Researcher: The target is a DUF1292 domain-containing protein from Mycoplasmatota, possibly a single domain of it: MNKNIINLDVVDRQLTTSDGEKLYVIFDIEENGEHYLVLTDYDAIIFAKEQDQNLIEVTDEGEIDILVDLTMEFAENNFVLDKDGKSDLMKKLIGNDQGENEA

The starting binder is a nanobody, numbered sequentially rather than by an antibody scheme: QVQLQESGGGLVQPGGSLRLSCAASGFTLRKYAMNWVRQAPEKGLEWVSAIMSILGDPYYKDSVKGRFTVSRDNAKNTLYLQMNSLKPEDAAQYYCAKSSRLRPYEYDYRGQGTQVTVSS

Folding the sequences together gives this model.
């Protein structure tokens, strides 16, 4: 099975917050007139949507559950490179990560 | 190495105020939704307030709106809950809780809590 290989460190995927932090678009999707973005800083995932040319974080449990499902599907079909060029970034972000869940 | 340490609880009269703090280490607080939850005797955990990750929008349980204010200081990696106009039903052990990686309504770590007692 061949998966796509995705490098986040490209101009078209970069966003800068007002604090000067960089976020990277893993993917985006248009749904029901809303534009959703799945973002990362290489350490965590952030779900956002575009509203009036601004980004707001998604807070609705139903929207989040859908975005989680889409993110997992994306990870099944794509390798995303971390900063070191390793192809395991999505596994680290999605999170039955290596002992970080329940104590 | 994720650690959360609550402080600022105590005994207060009805109508009084307390400010809770939650010092976080082992992660960058701004990158996760952070929650205040509470537990009264013989009750389950009750969600009180949250502050969302990067953009920092605050949310509150209806019964505390206008009385409680959640905030954070990203430079100190510390979460706060300002509690005003305290009522007897607010008495509980208060915990700060870090949300899981993907779902702000799921918690993966919490502290040991700080006790808020409201007595006449």
């Amino acid at each position: 099975m061949n998966k796509n290989i995705i490098n986040l460190d490209v101009v078209d995927r970069q966003l800068t917050t007002s604090d000067g932090e960089k976020l990277y678009v893993i993917f985006d999707i248009e749904e029901n007139g809303e534009h959703y973005l799945v973002l990362t800083d290489y350490d965590a995932i952030i779900f956002a949507k575009e509203q009036d040319q601004n980004l707001i974080e998604v807070t609705d449990e139903g929207e989040i559950d859908i975005l989680v499902d889409l993110t997992m599907e994306f990870a099944e079909n794509n390798f995303v490179l971390d900063k070191d060029g390793k192809s395991d970034l999505m596994k680290k972000l999605i999170g039955n990560d290596q002992g970080e869940n329940e104590a | 190495q994720v650690q959360l340490q609550e402080s600022g609880g105590g005994l207060v009269q009805p109508g009084g105020s307390l400010r809770l703090s939650c010092a976080a280490s082992g992660f960058t607080l701004r990158k996760y939704a952070m929650n205040w939850v509470r537990q009264a005797p013989e009750k389950g955990l009750e969600w009180v307030s949250a502050i969302m990750s990067i953009l920092g929008d605050p949310y509150y349980k209806d019964s505390v709106k206008g009385r409680f204010t959640v905030s954070r200081d990203n430079a100190k990696n510390t979460l706060y809950l300002q509690m005003n106009s305290l009522k007897p039903e607010d008495a509980a052990q208060y915990y700060c809780a870090k949300s899981s990686r993907l779902r702000p309504y799921e918690y993966d770590y919490r502290g040991q809590g700080t006790q808020v007692t409201v007595s006449s």

Where does it sit?

Modeller: Every structure and binding outcome here is computed, not measured. The site mixes acidic and hydrophobic residues. CDR1 forms salt bridges with target Glu21 and Asp43, CDR2 lies along the strand carrying target Glu57, and CDR3 meets target Ile45 and the helix bearing Ile64, Asp65 and Val68. This design is our first baseline.

Researcher: Is R103V deleterious to binding?

Modeller: Yes, it is predicted to be deleterious. Binder Arg103, in CDR3, forms a salt bridge with target Asp65 and rests against Val68. The variant cannot be placed reliably, but short, nonpolar valine presumably leaves that aspartate without a partner.

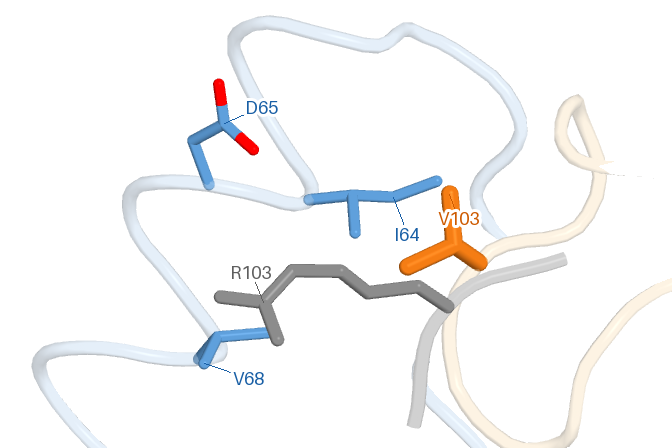
R103V near target Ile64, Asp65 and Val68, with the old side chain gray, the new one orange and target residues blue. The close-ups each come from a single predicted structure, whose polar contacts are dashed; the text counts only contacts that most of the models share.

Researcher: Predict the outcome of L102V+P104L on complex formation.

Modeller: Complex formation is predicted to be disfavoured. In the baseline's CDR3, Leu102 touches target Ile45 and Val68, and Pro104 touches target Ile64. No dependable structure emerges. Valine may reach too little, or losing proline may loosen the loop.

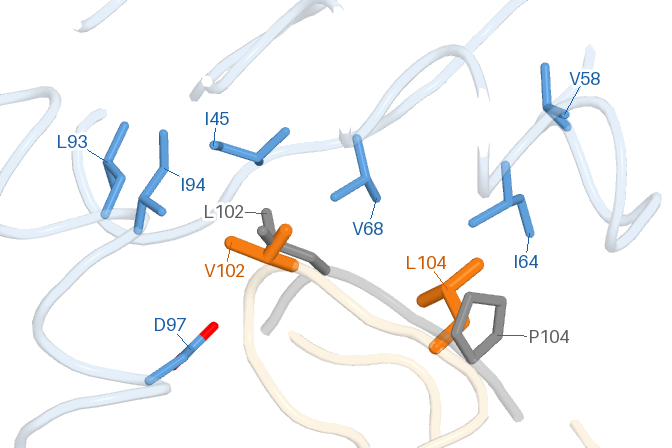
L102V+P104L near target Ile45, Ile64 and Val68.

Researcher: With Y32R+L102F, would the binder hold the target more firmly?

Modeller: Yes, more firmly in the prediction, and this becomes the baseline. Binder Phe102 keeps leucine's contacts and adds target Phe47, suggesting that the larger ring fills this hydrophobic patch better. In CDR1, Arg32 only grazes target Ala44, where tyrosine had no stable contact. Binder Arg103 gains packing against the helix while Tyr105 loses it. Neither substitution can take sole credit.

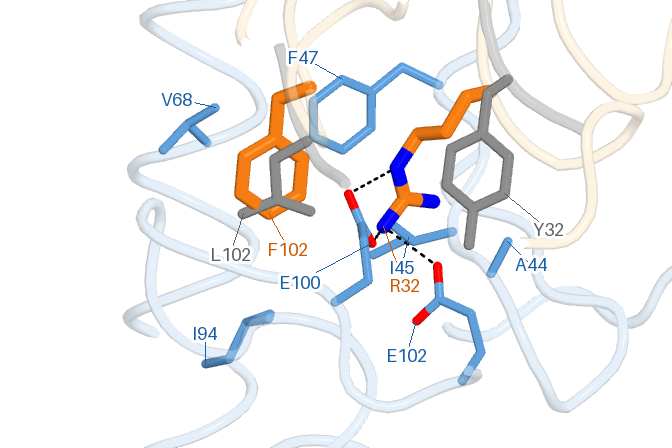
Y32R+L102F near target Ala44, Ile45, Phe47 and Val68.

Researcher: Is G26K+K31H+F102Y+R103L harmful or helpful to the complex?

Modeller: Very harmful, as modelled, with no trustworthy placement. Binder Gly26 has no regular partner, but Lys31 in CDR1 pairs with target Asp41 and Asp43, and binder Arg103 with target Glu61 and Asp65. Histidine and leucine probably forfeit those salt bridges, while Tyr102 brings a hydroxyl to a hydrophobic patch. Their effects cannot be separated.

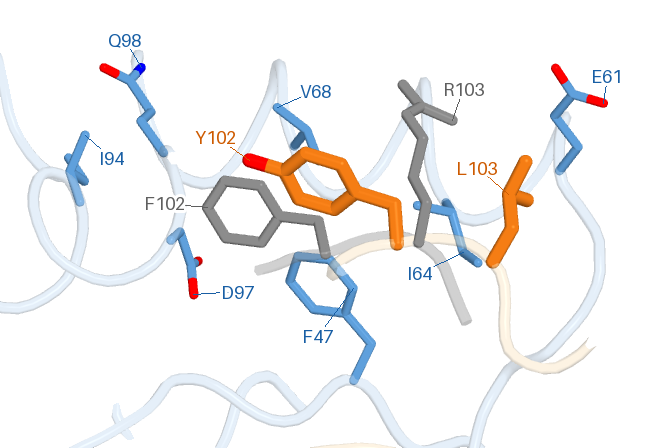
F102Y+R103L near target Phe47, Glu61, Ile64 and Val68.

Researcher: How does binding shift, if at all, with R32Y+I54R+R101S+F102L?

Modeller: Predicted binding shifts sharply downward, and the geometry is uncertain. This round undoes both adopted substitutions. It also puts a charge at CDR2 position 54, where isoleucine lies against target Leu23, Asp41 and Ile46, and shortens binder Arg101, which hydrogen-bonds to the backbone of target Lys92 and Leu93. Any of these could contribute.

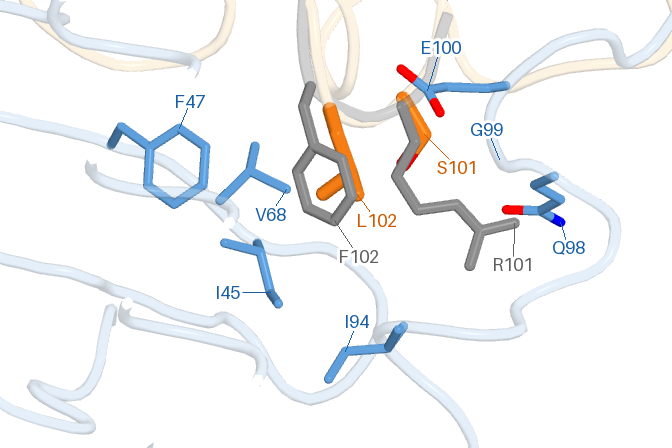
R101S+F102L near target Ile45, Phe47, Val68 and Ile94.

Researcher: Will K98E let the binder engage the target more strongly?

Modeller: No, it is expected to engage far less strongly, with no convincing arrangement. Binder Lys98, at the base of CDR3, has no persistent target contact, so contacts do not explain this. Reversing its charge might disturb the loop or repel the acidic target.

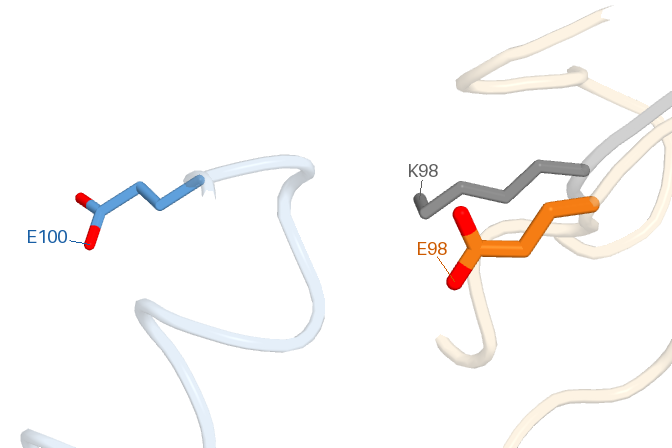
K98E near target Glu100.

Researcher: Is R103Y deleterious to binding?

Modeller: No, it is predicted to be advantageous and joins the baseline. Binder Tyr103 trades arginine's salt bridges for packing against target Glu61 and a hydrogen bond to Asp65, still touching Ile64. Given valine's earlier result, this position seems to suit a long side chain with a polar tip, without needing a charge.

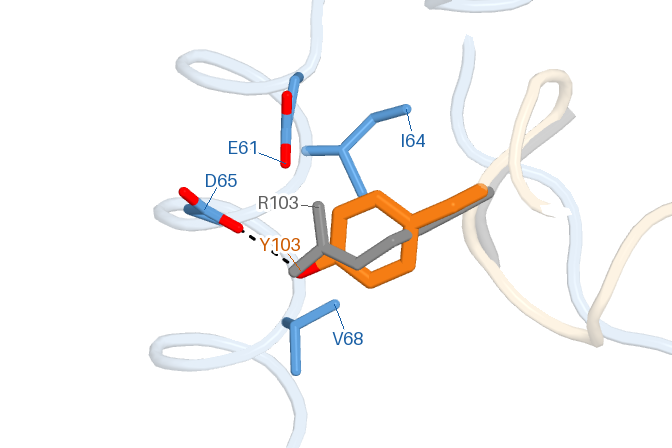
R103Y near target Glu61, Ile64, Asp65 and Val68.

Researcher: What does M52H+S53V do to complex formation?

Modeller: Complex formation is predicted to be strongly disfavoured. In CDR2, His52 gains a hydrogen bond to target Glu57 but loses methionine's contact with target Thr59. Binder Val53 touches target Ile46 and keeps the backbone bond to Glu57, without serine's additional hydrogen bond. CDR1 salt bridges also rearrange. Branched valine may crowd the strand, though histidine could share the blame.

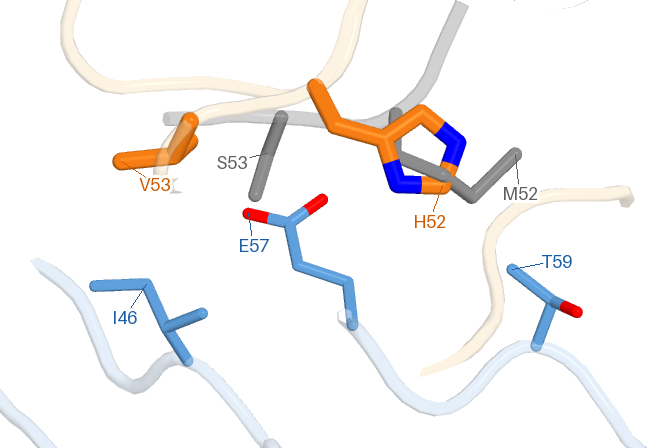
M52H+S53V near target Ile46, Glu57 and Thr59.

Researcher: Would S53D+D57F+R101K+P104S give a firmer hold?

Modeller: No, the computed hold is much less firm, and the binder finds no clear position. Aspartate at binder position 53 could repel target Glu57, serine's hydrogen-bond partner. Binder Asp57 only skims that strand, Arg101 bonds to target Leu93 and Asp97, and binder Pro104 rests on target Thr59 and Ile64, so several contacts are at risk together.

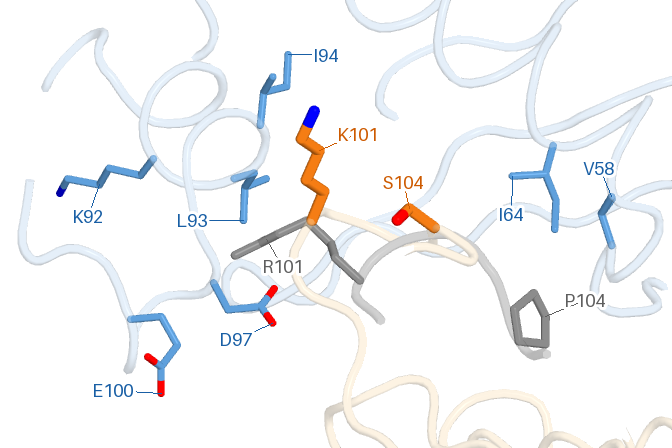
R101K+P104S near target Ile64, Leu93 and Asp97.

Researcher: Does R30K+G56R+Y103R+Y105K help or harm the complex?

Modeller: It is predicted to harm it greatly, leaving no reliable structure. Binder Arg30 pairs with target Glu21 and Asp41, which lysine may do less well, and position 103 reverts to the less favoured arginine. Binder Gly56 and Tyr105 make only glancing contact, though replacing glycine could strain CDR2. No single cause is isolated.

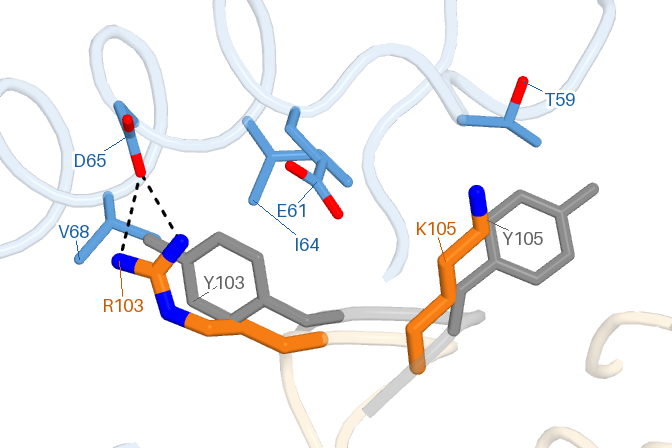
Y103R+Y105K near target Thr59, Glu61, Ile64 and Asp65.

Researcher: Can you tell me whether binding shifts with E106D?

Modeller: Predicted binding hardly shifts, so the baseline stays. Neither glutamate nor the shorter aspartate holds a target contact at this CDR3 position, and the charge is unchanged.

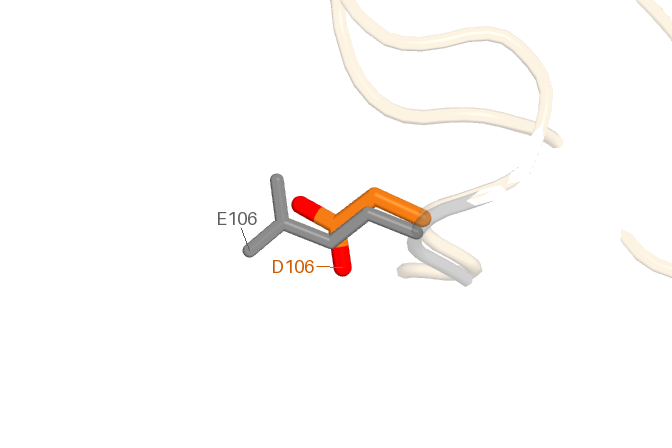
E106D, with no target residue close enough to draw.

Researcher: Will Y109T make the binder engage more strongly?

Modeller: No, about as strongly in the model, and tyrosine stays. Binder Tyr109, in CDR3, hydrogen-bonds to the backbone of target Asn101, whereas threonine makes no lasting contact. That bond apparently contributes little.

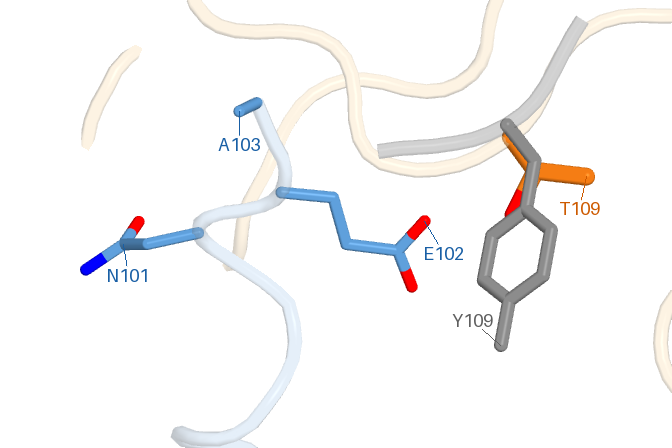
Y109T near target Asn101, Glu102 and Ala103.

Researcher: Is S53A+I54L+S100L+R101Q deleterious to binding?

Modeller: No, it is computed to be advantageous, and all four enter the baseline. Binder Ala53 keeps only its backbone bond to target Glu57. Binder Leu54 adds another to that residue and exchanges contact with target Leu23 for Ala44. Binder Gln101 retains the bond to target Leu93's backbone but loses the Asp97 salt bridge, and position 100 has no steady partner either way. Better backbone pairing may outweigh the losses, but the substitutions are not tested separately.

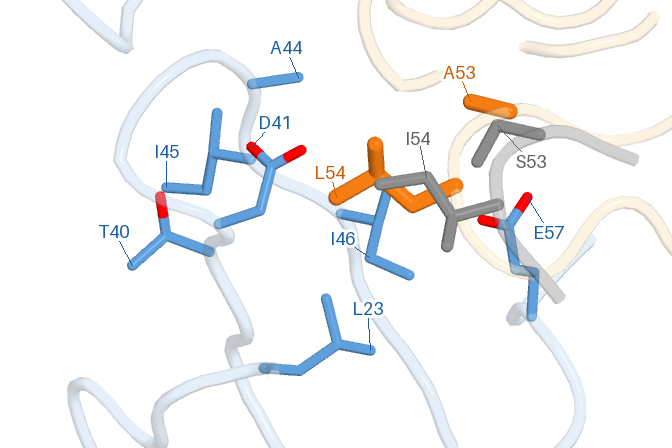
S53A+I54L near target Leu23, Asp41, Ala44, Ile46 and Glu57.

Researcher: Predict how A53K affects complex formation.

Modeller: It is predicted to be strongly disfavoured. Binder Lys53 keeps the backbone bond to target Glu57, and even adds contact with Ile46 and a bond to Ile45's backbone. However, binder Arg30 and Leu54 lose target Asp41 as neighbouring contacts reshuffle. The contacts give no clear explanation, though extra bulk may displace the loops.

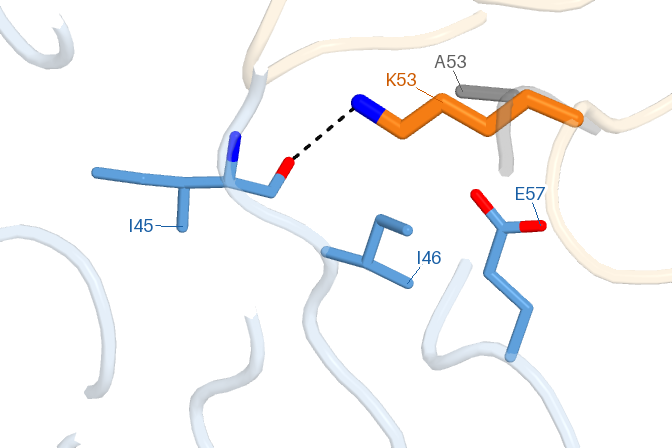
A53K near target Ile45, Ile46 and Glu57.

Researcher: Would the binder hold on more firmly with A53S+Y103R?

Modeller: No, less firmly, according to the prediction. Binder Ser53 regains its extra hydrogen bond to target Glu57, but binder Leu54 and Leu55 lose their backbone bonds to it. Binder Arg103 restores the salt bridge with target Asp65 while giving up tyrosine's packing on Glu61 and Val68. Either trade could account for the decline.

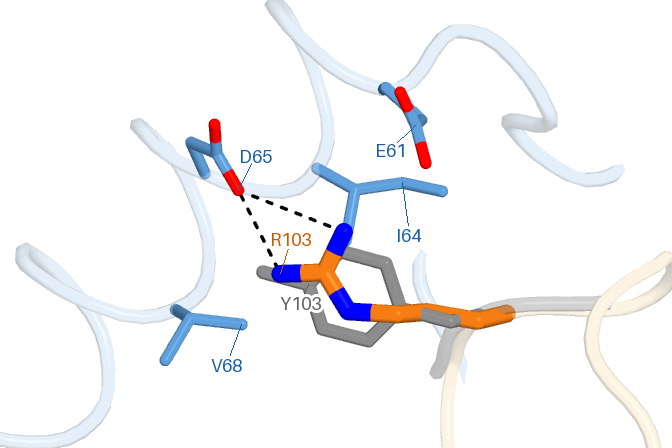
Y103R near target Glu61, Ile64, Asp65 and Val68.

Researcher: Is Q101T+F102I harmful or helpful?

Modeller: Very harmful in the prediction, with no credible placement. Threonine may be too short to reproduce binder Gln101's bond to target Leu93, and isoleucine may not span target Ile45, Phe47 and Val68 as the phenylalanine ring does.

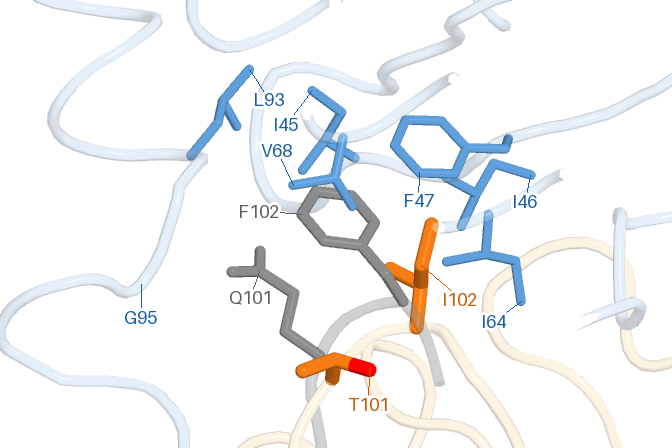
Q101T+F102I laid onto the baseline's pose, near target Ile45, Phe47, Val68 and Leu93.

Researcher: Which design comes out best?

Modeller: The one carrying Y32R+S53A+I54L+S100L+R101Q+L102F+R103Y. Its modelled interface is confident, and its predicted binding is far better than at the start.

Its sequence is: QVQLQESGGGLVQPGGSLRLSCAASGFTLRKRAMNWVRQAPEKGLEWVSAIMALLGDPYYKDSVKGRFTVSRDNAKNTLYLQMNSLKPEDAAQYYCAKSLQFYPYEYDYRGQGTQVTVSS

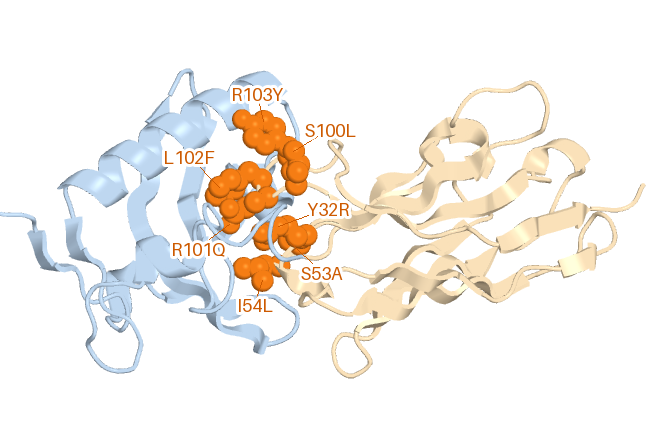
The final complex, with the target pale blue, the binder pale orange and side chains that differ from the start as orange spheres.

Researcher: What does this target want from a binder?

Modeller: The predictions favour two aromatic residues in CDR3: phenylalanine at 102 against target Ile45, Phe47 and Val68, and tyrosine at 103 lying on the helix and hydrogen-bonding to target Asp65. Beside them, glutamine at 101 suffices to reach target Leu93's backbone.

In CDR2, they favour backbone pairing with target Glu57, with a small residue at 53 among hydrophobic Met52, Leu54 and Leu55. In CDR1, the favoured designs keep Arg30 and Lys31 facing target Glu21, Asp41 and Asp43, although neither is varied alone.

They argue against lysine at binder position 53, glutamate at 98 and valine at 103, and, less directly, against smaller aliphatic residues at 102. Positions 106 and 109 tolerate the substitutions tried. Although the target is acidic, adding positive charge does not reliably improve predicted binding, and fit appears to matter more.